A binder for this site on the TonB C-terminal domain-containing protein of Leptospira wolffii faces a mixed chemical problem. An exposed strand offers backbone hydrogen bonds, but acidic and basic side chains sit close together along it, right beside a hydrophobic patch.

Target sequence: MFLGEIDYAEEDIDIRKESCKRLFDRKYPPGYTLDGEGIKISIDFPLSKYYPNSAKKKGIYNCIIYSHVVVTKNNHLAHYCLEENTCGYVPFEDAAGAILVKADYKACMLKGRPIACSQKVPLDFKLVDE

The starting binder is a nanobody (VHH) of 125 residues: QVQLVESGGGSVQAGGSLRLSCAASGTVDRIYYAGWFRQAPGKEREGVAALNAEDGSTYYADSVKGRFTVSLDNAKNTVYLQMNSLKPEDTALYYCAADVLDGGVRILNGNYNYWGQGTQVTVSA

Co-folded model of the target and the binder:
């Protein structure tokens, strides 16, 4: 049960990481609101820096990390889990976790009120030729 | 970092036309989806138009079908909204949003990951 090592700084081991089983057992409502939108994710940092250099060197040009997040009514990431890694290369899991911790969140809305909720958040890593 | 900047808003009389632009800058490898949203004072934000850049399909709110056209210039990473036959009911702050491959990384959450700050459109009777 490792939180994992990453190509990024060691202090990025995040206590909010959970197993997917434990996250699902908490039974958070699905991520949407009466406005027709679930959790909103905002990026104010360069995602390009999260493509693992080791993956580039190994020629791993495609990977999807299927993750889940739980966002509180106060717009904070409470928990995340990493359910599947389509390429099997662990540094993408570490990159995904680092992105999820650094991103900004807006809570689900239900009848105009923010609520804690969960949502699937796949992260796609793909190098294109041009 | 990726930034979306809207332009082209302004005031126009009913029946007139405006074209909004949304320029994406930064490490934009590809735009996969782009959309326009609007919010009038005291109203909830609503989707106006969207474009799937992979297959070129477009979607429009019923209130704007036949009057608005969304398009993308991949060479300029710029999304456009052509608004014709404008009505006072179209008055709102218009936002663009995009699902972008940023230096090989993309977040797929059923929402757009990048949003602009908005440009005001005002249509007088």
């Amino acid at each position: 049960m490792f939180l994992g090592e990453i190509d990024y700084a060691e202090e990025d081991i995040d206590i909010r990481k959970e197993s997917c089983k434990r996250l699902f057992d908490r039974k958070y409502p699905p991520g949407y609101t009466l406005d027709g939108e679930g959790i909103k994710i905002s990026i104010d940092f360069p995602l390009s820096k999260y493509y693992p250099n080791s993956a580039k060197k190994k020629g791993i040009y495609n990977c999807i990390i299927y993750s889940h997040v739980v966002v509180t009514k106060n717009n904070h990431l409470a928990h995340y889990c990493l359910e599947e890694n389509t390429c099997g290369y662990v540094p993408f899991e570490d990159a995904a976790g680092a992105i999820l911790v650094k991103a900004d969140y807006k809570a689900c809305m239900l009848k105009g009120r923010p609520i804690a909720c969960s949502q699937k958040v796949p992260l796609d890593f793909k190098l294109v030729d041009e | 970092q990726v930034q979306l900047v809207e332009s082209g808003g302004g005031s126009v009389q009913a029946g007139g036309s405006l074209r909004l632009s949304c320029a994406a800058s930064g490490t934009v490898d590809r735009i996969y989806y782009a959309g326009w949203f609007r919010q009038a004072p005291g109203k909830e934000r609503e989707g106006v138009a969207a474009l799937n850049a992979e297959d070129g399909s477009t979607y429009y709110a019923d209130s704007v079908k036949g009057r608005f056209t969304v398009s993308l210039d991949n060479a300029k990473n710029t999304v456009y909204l052509q608004m014709n036959s404008l009505k006072p009911e179209d008055t709102a702050l218009y936002y663009c949003a995009a699902d972008v491959l940023d230096g090989g990384v993309r977040i797929l959450n059923g929402n757009y990951n990048y949003w602009g700050q908005g440009t005001q459109v005002t249509v007088s009777a």

All structures and outcomes here are computed predictions, and none comes from an experiment. Residues are numbered sequentially along each chain, without an antibody numbering scheme.

In the starting model, the binder's CDR3 loop runs along the strand, pairing the backbones of Gly104, Arg106 and Leu108 with target Lys126, Asp124 and Pro122. Between them, binder Val105 and Ile107 face the hydrophobic patch, while CDR1 lies near target Ser48, Lys126 and Val128. Every replacement is in the binder, and each variant is compared with its parent, the best design up to that point.

## Variant 1: Val105Trp + Leu108Phe

Modelling Val105Trp + Leu108Phe suggests much poorer binding. In the parent, Val105 rests against target Leu47, Tyr51 and Phe125, and Leu108 against target Pro122 and Asp124. The variant has no reliable bound arrangement. Aromatic rings may be too bulky here, though either replacement could be responsible.

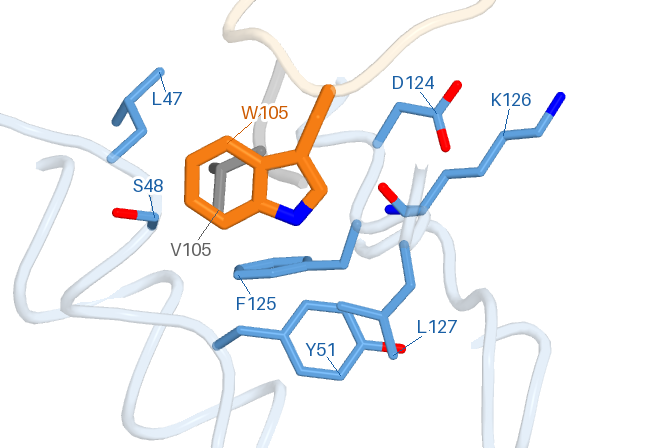
Val105Trp near target Leu47, Tyr51 and Phe125, with the old side chain gray, the new one orange and target residues blue. Only one of the repeated predictions is pictured each time, with dashes for its possible hydrogen bonds; the discussion ignores those that don't recur across predictions.

## Variant 2: Asn111His + Tyr114Lys

Swapping in Asn111His + Tyr114Lys is predicted to leave a far weaker binder. In the parent's CDR3, Asn111 only grazes target Gly38, Ile39 and Lys40, and Tyr114 brushes target Ile43 and Leu47. Such light contacts do not explain why the variant cannot be placed with confidence.

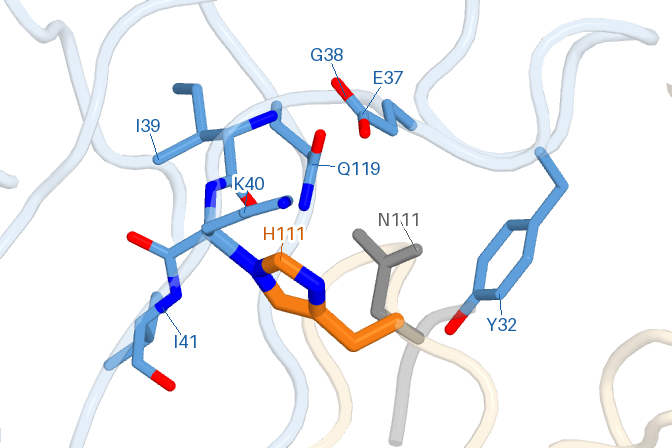
Asn111His beside target Gly38, Ile39 and Lys40.

## Variant 3: Glu54Asp + Asp102Arg

Glu54Asp + Asp102Arg, in CDR2 and CDR3, strongly disfavors predicted binding. Glu54 has no steady partner, whereas Asp102 lies against target Leu47 and hydrogen-bonds to the backbone there and at target Ser48. The long, positive arginine is therefore the likelier culprit, but no dependable complex emerges to check this.

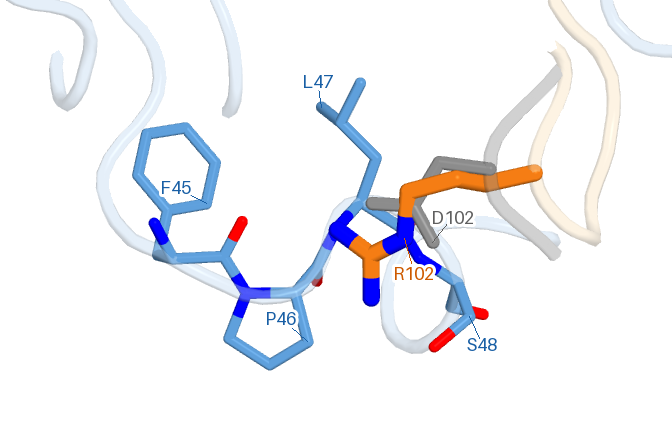
Asp102Arg near target Leu47 and Ser48, with the variant laid onto the parent's pose.

## Variant 4: Asp102Tyr + Arg106Phe

Grafting Asp102Tyr + Arg106Phe onto the parent greatly loosens its modelled grip. Rings replace charged residues that bond to the target backbone, Asp102 at target Leu47 and Ser48, and Arg106 at target Asp124. The variant's placement is uncertain, and either added bulk or lost charge could be the cause.

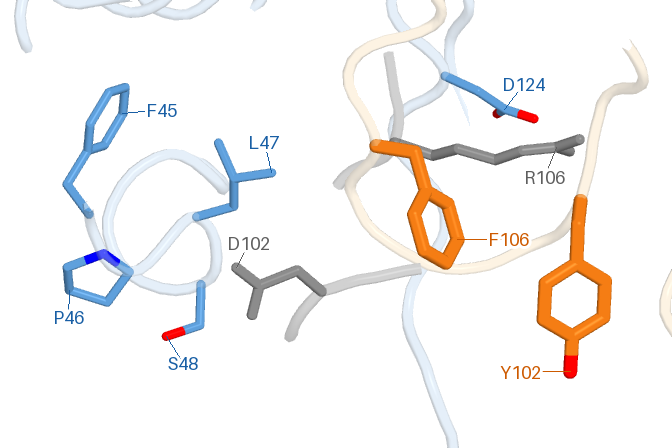
Asp102Tyr + Arg106Phe with target Leu47, Ser48 and Asp124.

## Variant 5: Arg30Ile + Asp102Ser

Introduce Arg30Ile + Asp102Ser and you get an improvement in predicted binding. In CDR1, Arg30 holds a positive charge near target Lys126; isoleucine removes it and settles against target Val128. Ser102 gives up the aspartate's hydrogen bonds, and binder Val105 loses contact with target Tyr51. Relief of repulsion plausibly outweighs these losses, although neither replacement is tested alone. This variant becomes the parent.

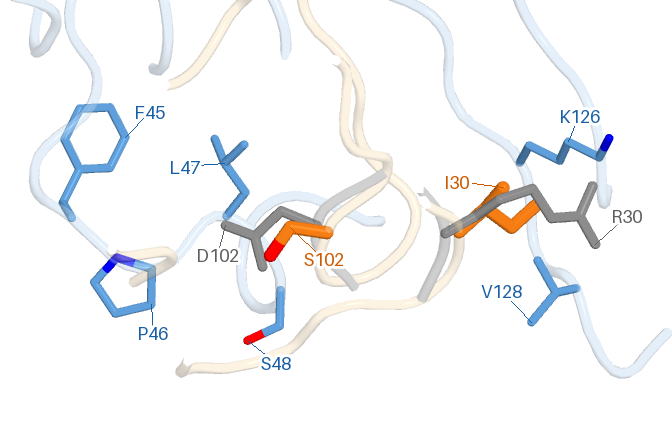
Arg30Ile + Asp102Ser with target Leu47, Ser48, Lys126 and Val128.

## Variant 6: Leu108Arg

With Leu108Arg applied, binding is expected to be enhanced. Arginine keeps the backbone hydrogen bond and packing with target Pro122 and adds a salt bridge to target Asp124. Its hydrocarbon stem apparently does the leucine's job while its charged tip reaches the carboxylate. The replacement is carried forward.

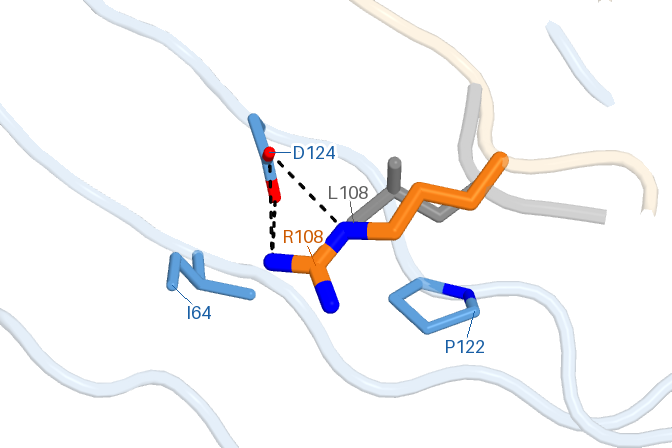
Leu108Arg beside target Ile64, Pro122 and Asp124.

## Variant 7: Ile30Val + Leu101Phe

Modelling Ile30Val + Leu101Phe suggests poorer binding. The shorter Val30 loses hold of target Lys126 and Val128, while Phe101 keeps the leucine's contact with target Lys126 and also reaches target Asp124. The binder shifts, gaining a salt bridge from its Asp29 to target Lys126 and a hydrogen bond from its Tyr32 to target Asp124. However, binder Arg106 loses the salt bridge and packing it has with that aspartate in the current parent. The gains seem not to repay the losses.

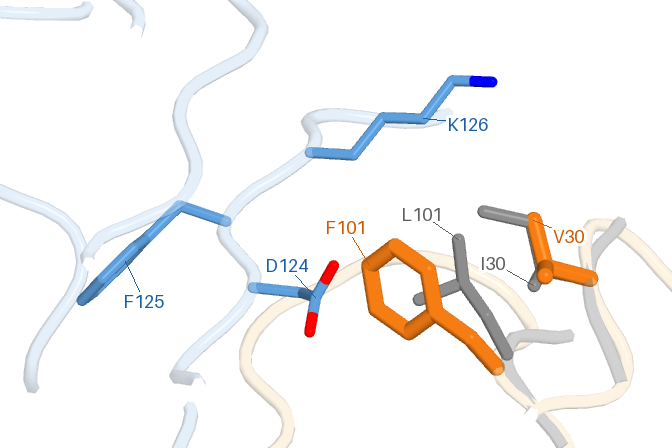
Ile30Val + Leu101Phe near target Asp124, Phe125 and Lys126, with the parent laid onto the new pose.

## Variant 8: Gly104Asn

Swapping in Gly104Asn is predicted to make the binder much weaker. Gly104 pairs its backbone with target Lys126, and with asparagine no convincing complex forms. Glycine fits tight spaces and adopts backbone angles that most residues find costly, and either property may matter here.

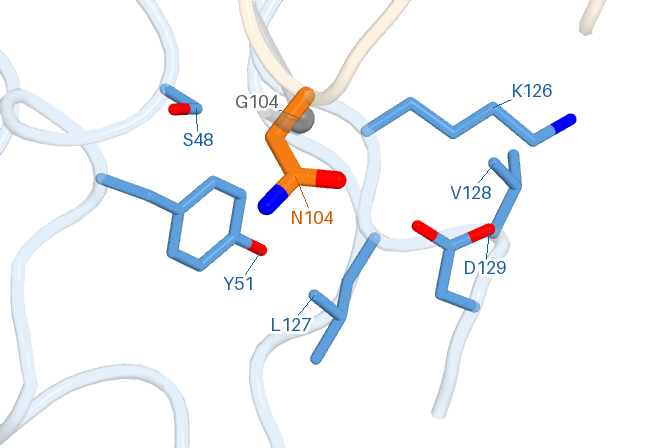
Gly104Asn among target Ser48, Tyr51, Lys126 and Val128.

## Variant 9: Arg108His + Asn109Glu

Arg108His + Asn109Glu within CDR3 heavily disfavors computed binding. Histidine, shorter and mostly neutral, is unlikely to keep the salt bridge to target Asp124, and glutamate brings a charge to where Asn109 meets hydrophobic target Ile41. Both explanations are inferred from the parent, since the variant's position is unresolved.

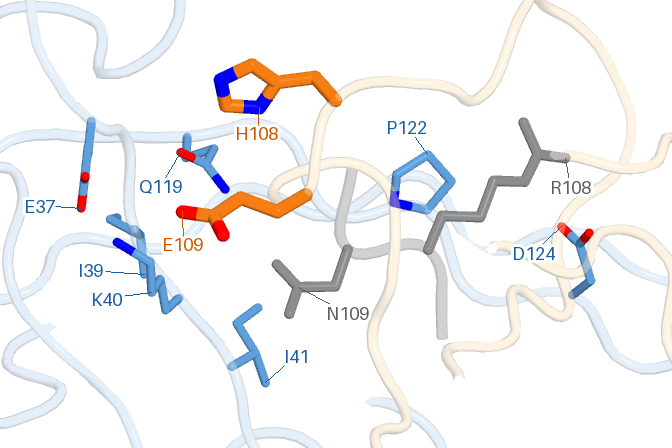
Arg108His + Asn109Glu near target Ile41, Pro122 and Asp124, with the variant laid onto the parent's pose.

## Variant 10: Arg106Glu + Arg108Asn

Grafting Arg106Glu + Arg108Asn onto the parent sharply weakens its predicted hold. Both arginines form salt bridges with target Asp124. Making one negative and the other neutral probably turns attraction into repulsion, and the model finds no trustworthy fit.

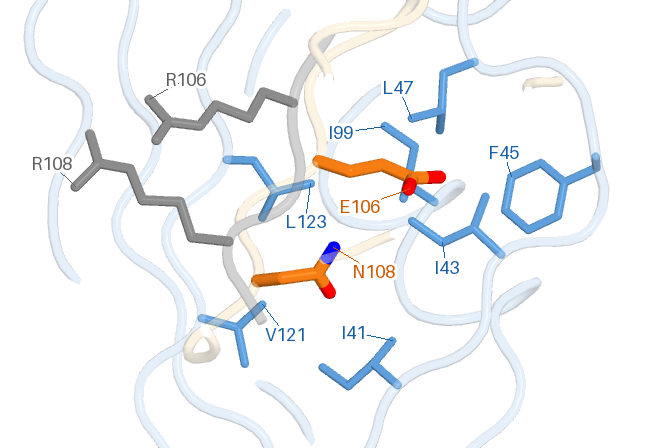
Arg106Glu + Arg108Asn laid onto the parent's pose, with target Ile41, Ile43, Val121 and Leu123.

## Variant 11: Leu101Pro + Arg108Leu

Introduce Leu101Pro + Arg108Leu and the result is a steep decline in predicted binding. Returning to leucine removes the charge that pairs with target Asp124. Proline may also distort the loop where Leu101 leans on target Lys126, but the complex is too uncertain to show this.

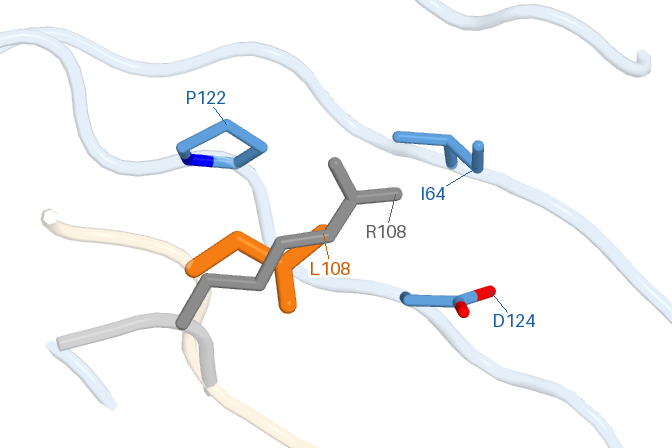
Arg108Leu beside target Ile64, Pro122 and Asp124.

## Variant 12: Leu101Lys + Gly103Tyr

With Leu101Lys + Gly103Tyr applied, binding is expected to be greatly reduced. Lysine would put a like charge beside target Lys126, and tyrosine adds bulk where Gly103 skims target Leu47, Ser48 and Tyr51. Either could account for the lack of a clear binding mode.

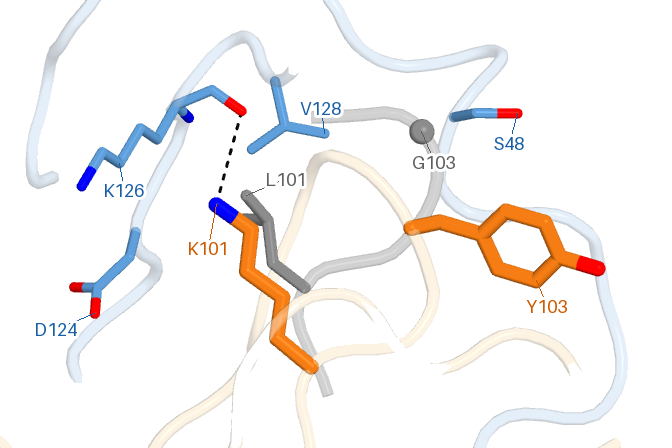
Leu101Lys + Gly103Tyr with target Ser48, Asp124, Lys126 and Val128.

## Variant 13: Ser102His + Arg106Asn

Modelling Ser102His + Arg106Asn points to far poorer binding. Histidine may crowd target Leu47 and Ser48, which Ser102 only brushes, and asparagine cannot reproduce Arg106's salt bridge to target Asp124. The variant yields no reliable structure, and this pair alone cannot separate the effects.

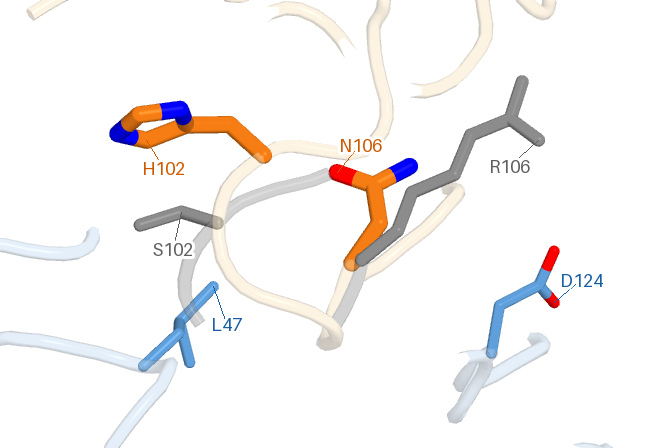
Ser102His + Arg106Asn with target Leu47 and Asp124.

## Variant 14: Gly103Pro + Asn109Tyr

Swapping in Gly103Pro + Asn109Tyr leaves what is predicted to be a much weaker binder. Proline restricts the backbone next to target Leu47 and Ser48, while tyrosine may not fit where Asn109 meets target Ile41. Without a well-defined complex, both remain conjectures.

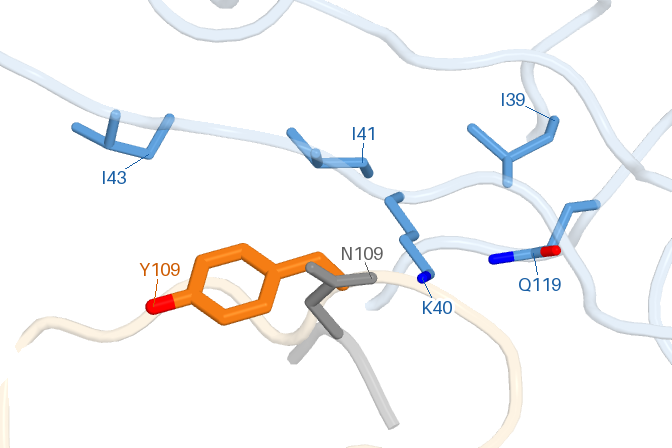
Asn109Tyr near target Lys40, Ile41 and Gln119.

## Variant 15: Val28Ile + Ile107Val

Val28Ile + Ile107Val, in CDR1 and CDR3, favors predicted binding. Position 28 has no lasting target contact before or after. Val107 stays against target Ile43 and Leu123 but no longer reaches target Ile99. The contacts do not explain the gain, and neither replacement can take sole credit. Both pass into the new parent.

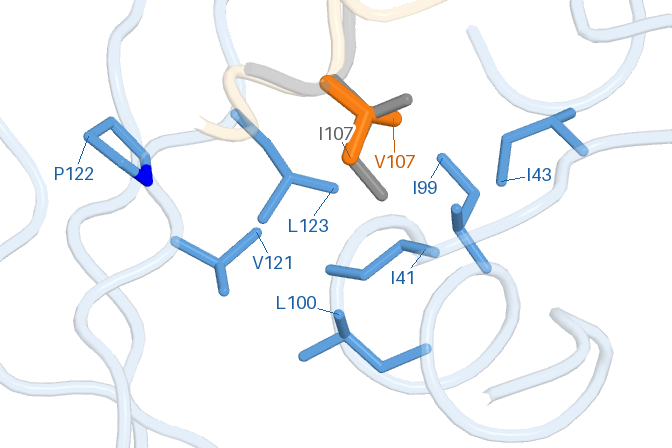
Ile107Val among target Ile43, Ile99 and Leu123.

## Variant 16: Arg106Asn

Grafting Arg106Asn onto the parent greatly loosens its computed grip. Asparagine retains the backbone hydrogen bond to target Asp124 but loses the salt bridge and packing. This single replacement suggests that backbone pairing alone is insufficient here, and that the same loss could explain much of variant 13.

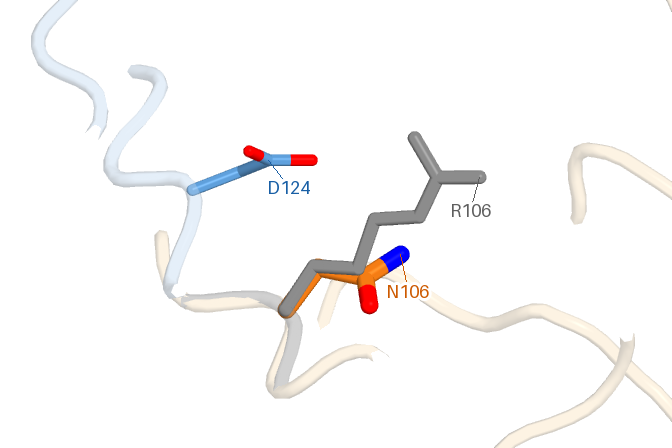
Arg106Asn beside target Asp124.

## Variant 17: Gly103Phe + Tyr114Trp

Introduce Gly103Phe + Tyr114Trp and you get a large decline in predicted binding. Both original residues only graze the target, around its Leu47, and the variant cannot be reliably positioned. Tyrosine, proline and phenylalanine at 103 all accompany large losses, hinting that the loop needs glycine, though each comes with a second replacement.

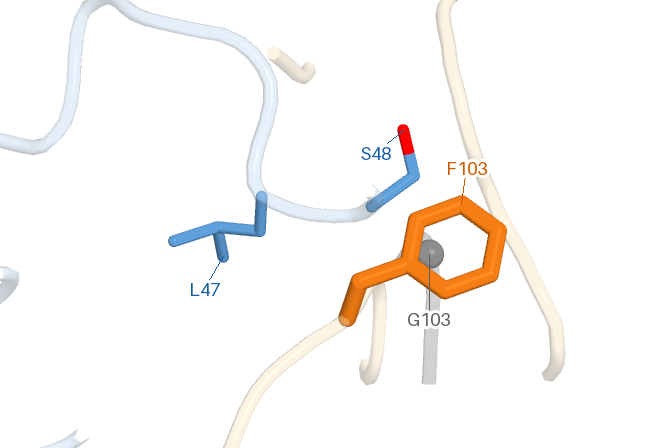
Gly103Phe near target Leu47 and Ser48, with the variant laid onto the parent's pose.

## What the target wants

The best design is variant 15, which carries Val28Ile + Arg30Ile + Asp102Ser + Ile107Val + Leu108Arg and is predicted to bind far better than the start, with a confidently modelled interface.

Final sequence: QVQLVESGGGSVQAGGSLRLSCAASGTIDIIYYAGWFRQAPGKEREGVAALNAEDGSTYYADSVKGRFTVSLDNAKNTVYLQMNSLKPEDTALYYCAADVLSGGVRVRNGNYNYWGQGTQVTVSA

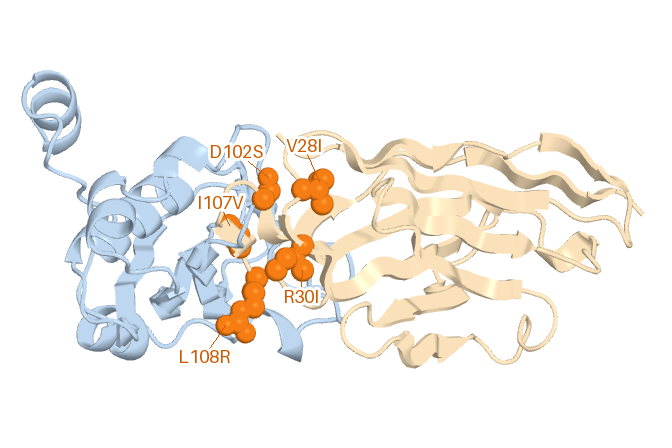
The whole final complex, with the target pale blue, the binder pale orange and side chains that differ from the start as orange spheres.

The predictions favor a CDR3 that pairs its backbone with the target strand through positions 104, 106 and 108. The firmest evidence, from single replacements, supports glycine at 104 and arginines at 106 and 108 that engage target Asp124. Between them, compact hydrophobic side chains appear to suit the patch, with binder Val105 on target Leu47 and Phe125, and binder Val107 on target Ile43 and Leu123.

More tentatively, paired replacements favor binder Ile30 and Leu101 beside target Lys126, small residues at binder positions 102 and 103, and binder Asn109 against target Ile41 and Gln119. The predictions argue against positive charge near target Lys126, removing positive charge near target Asp124, and introducing aromatic rings or proline along the contacting stretch of CDR3.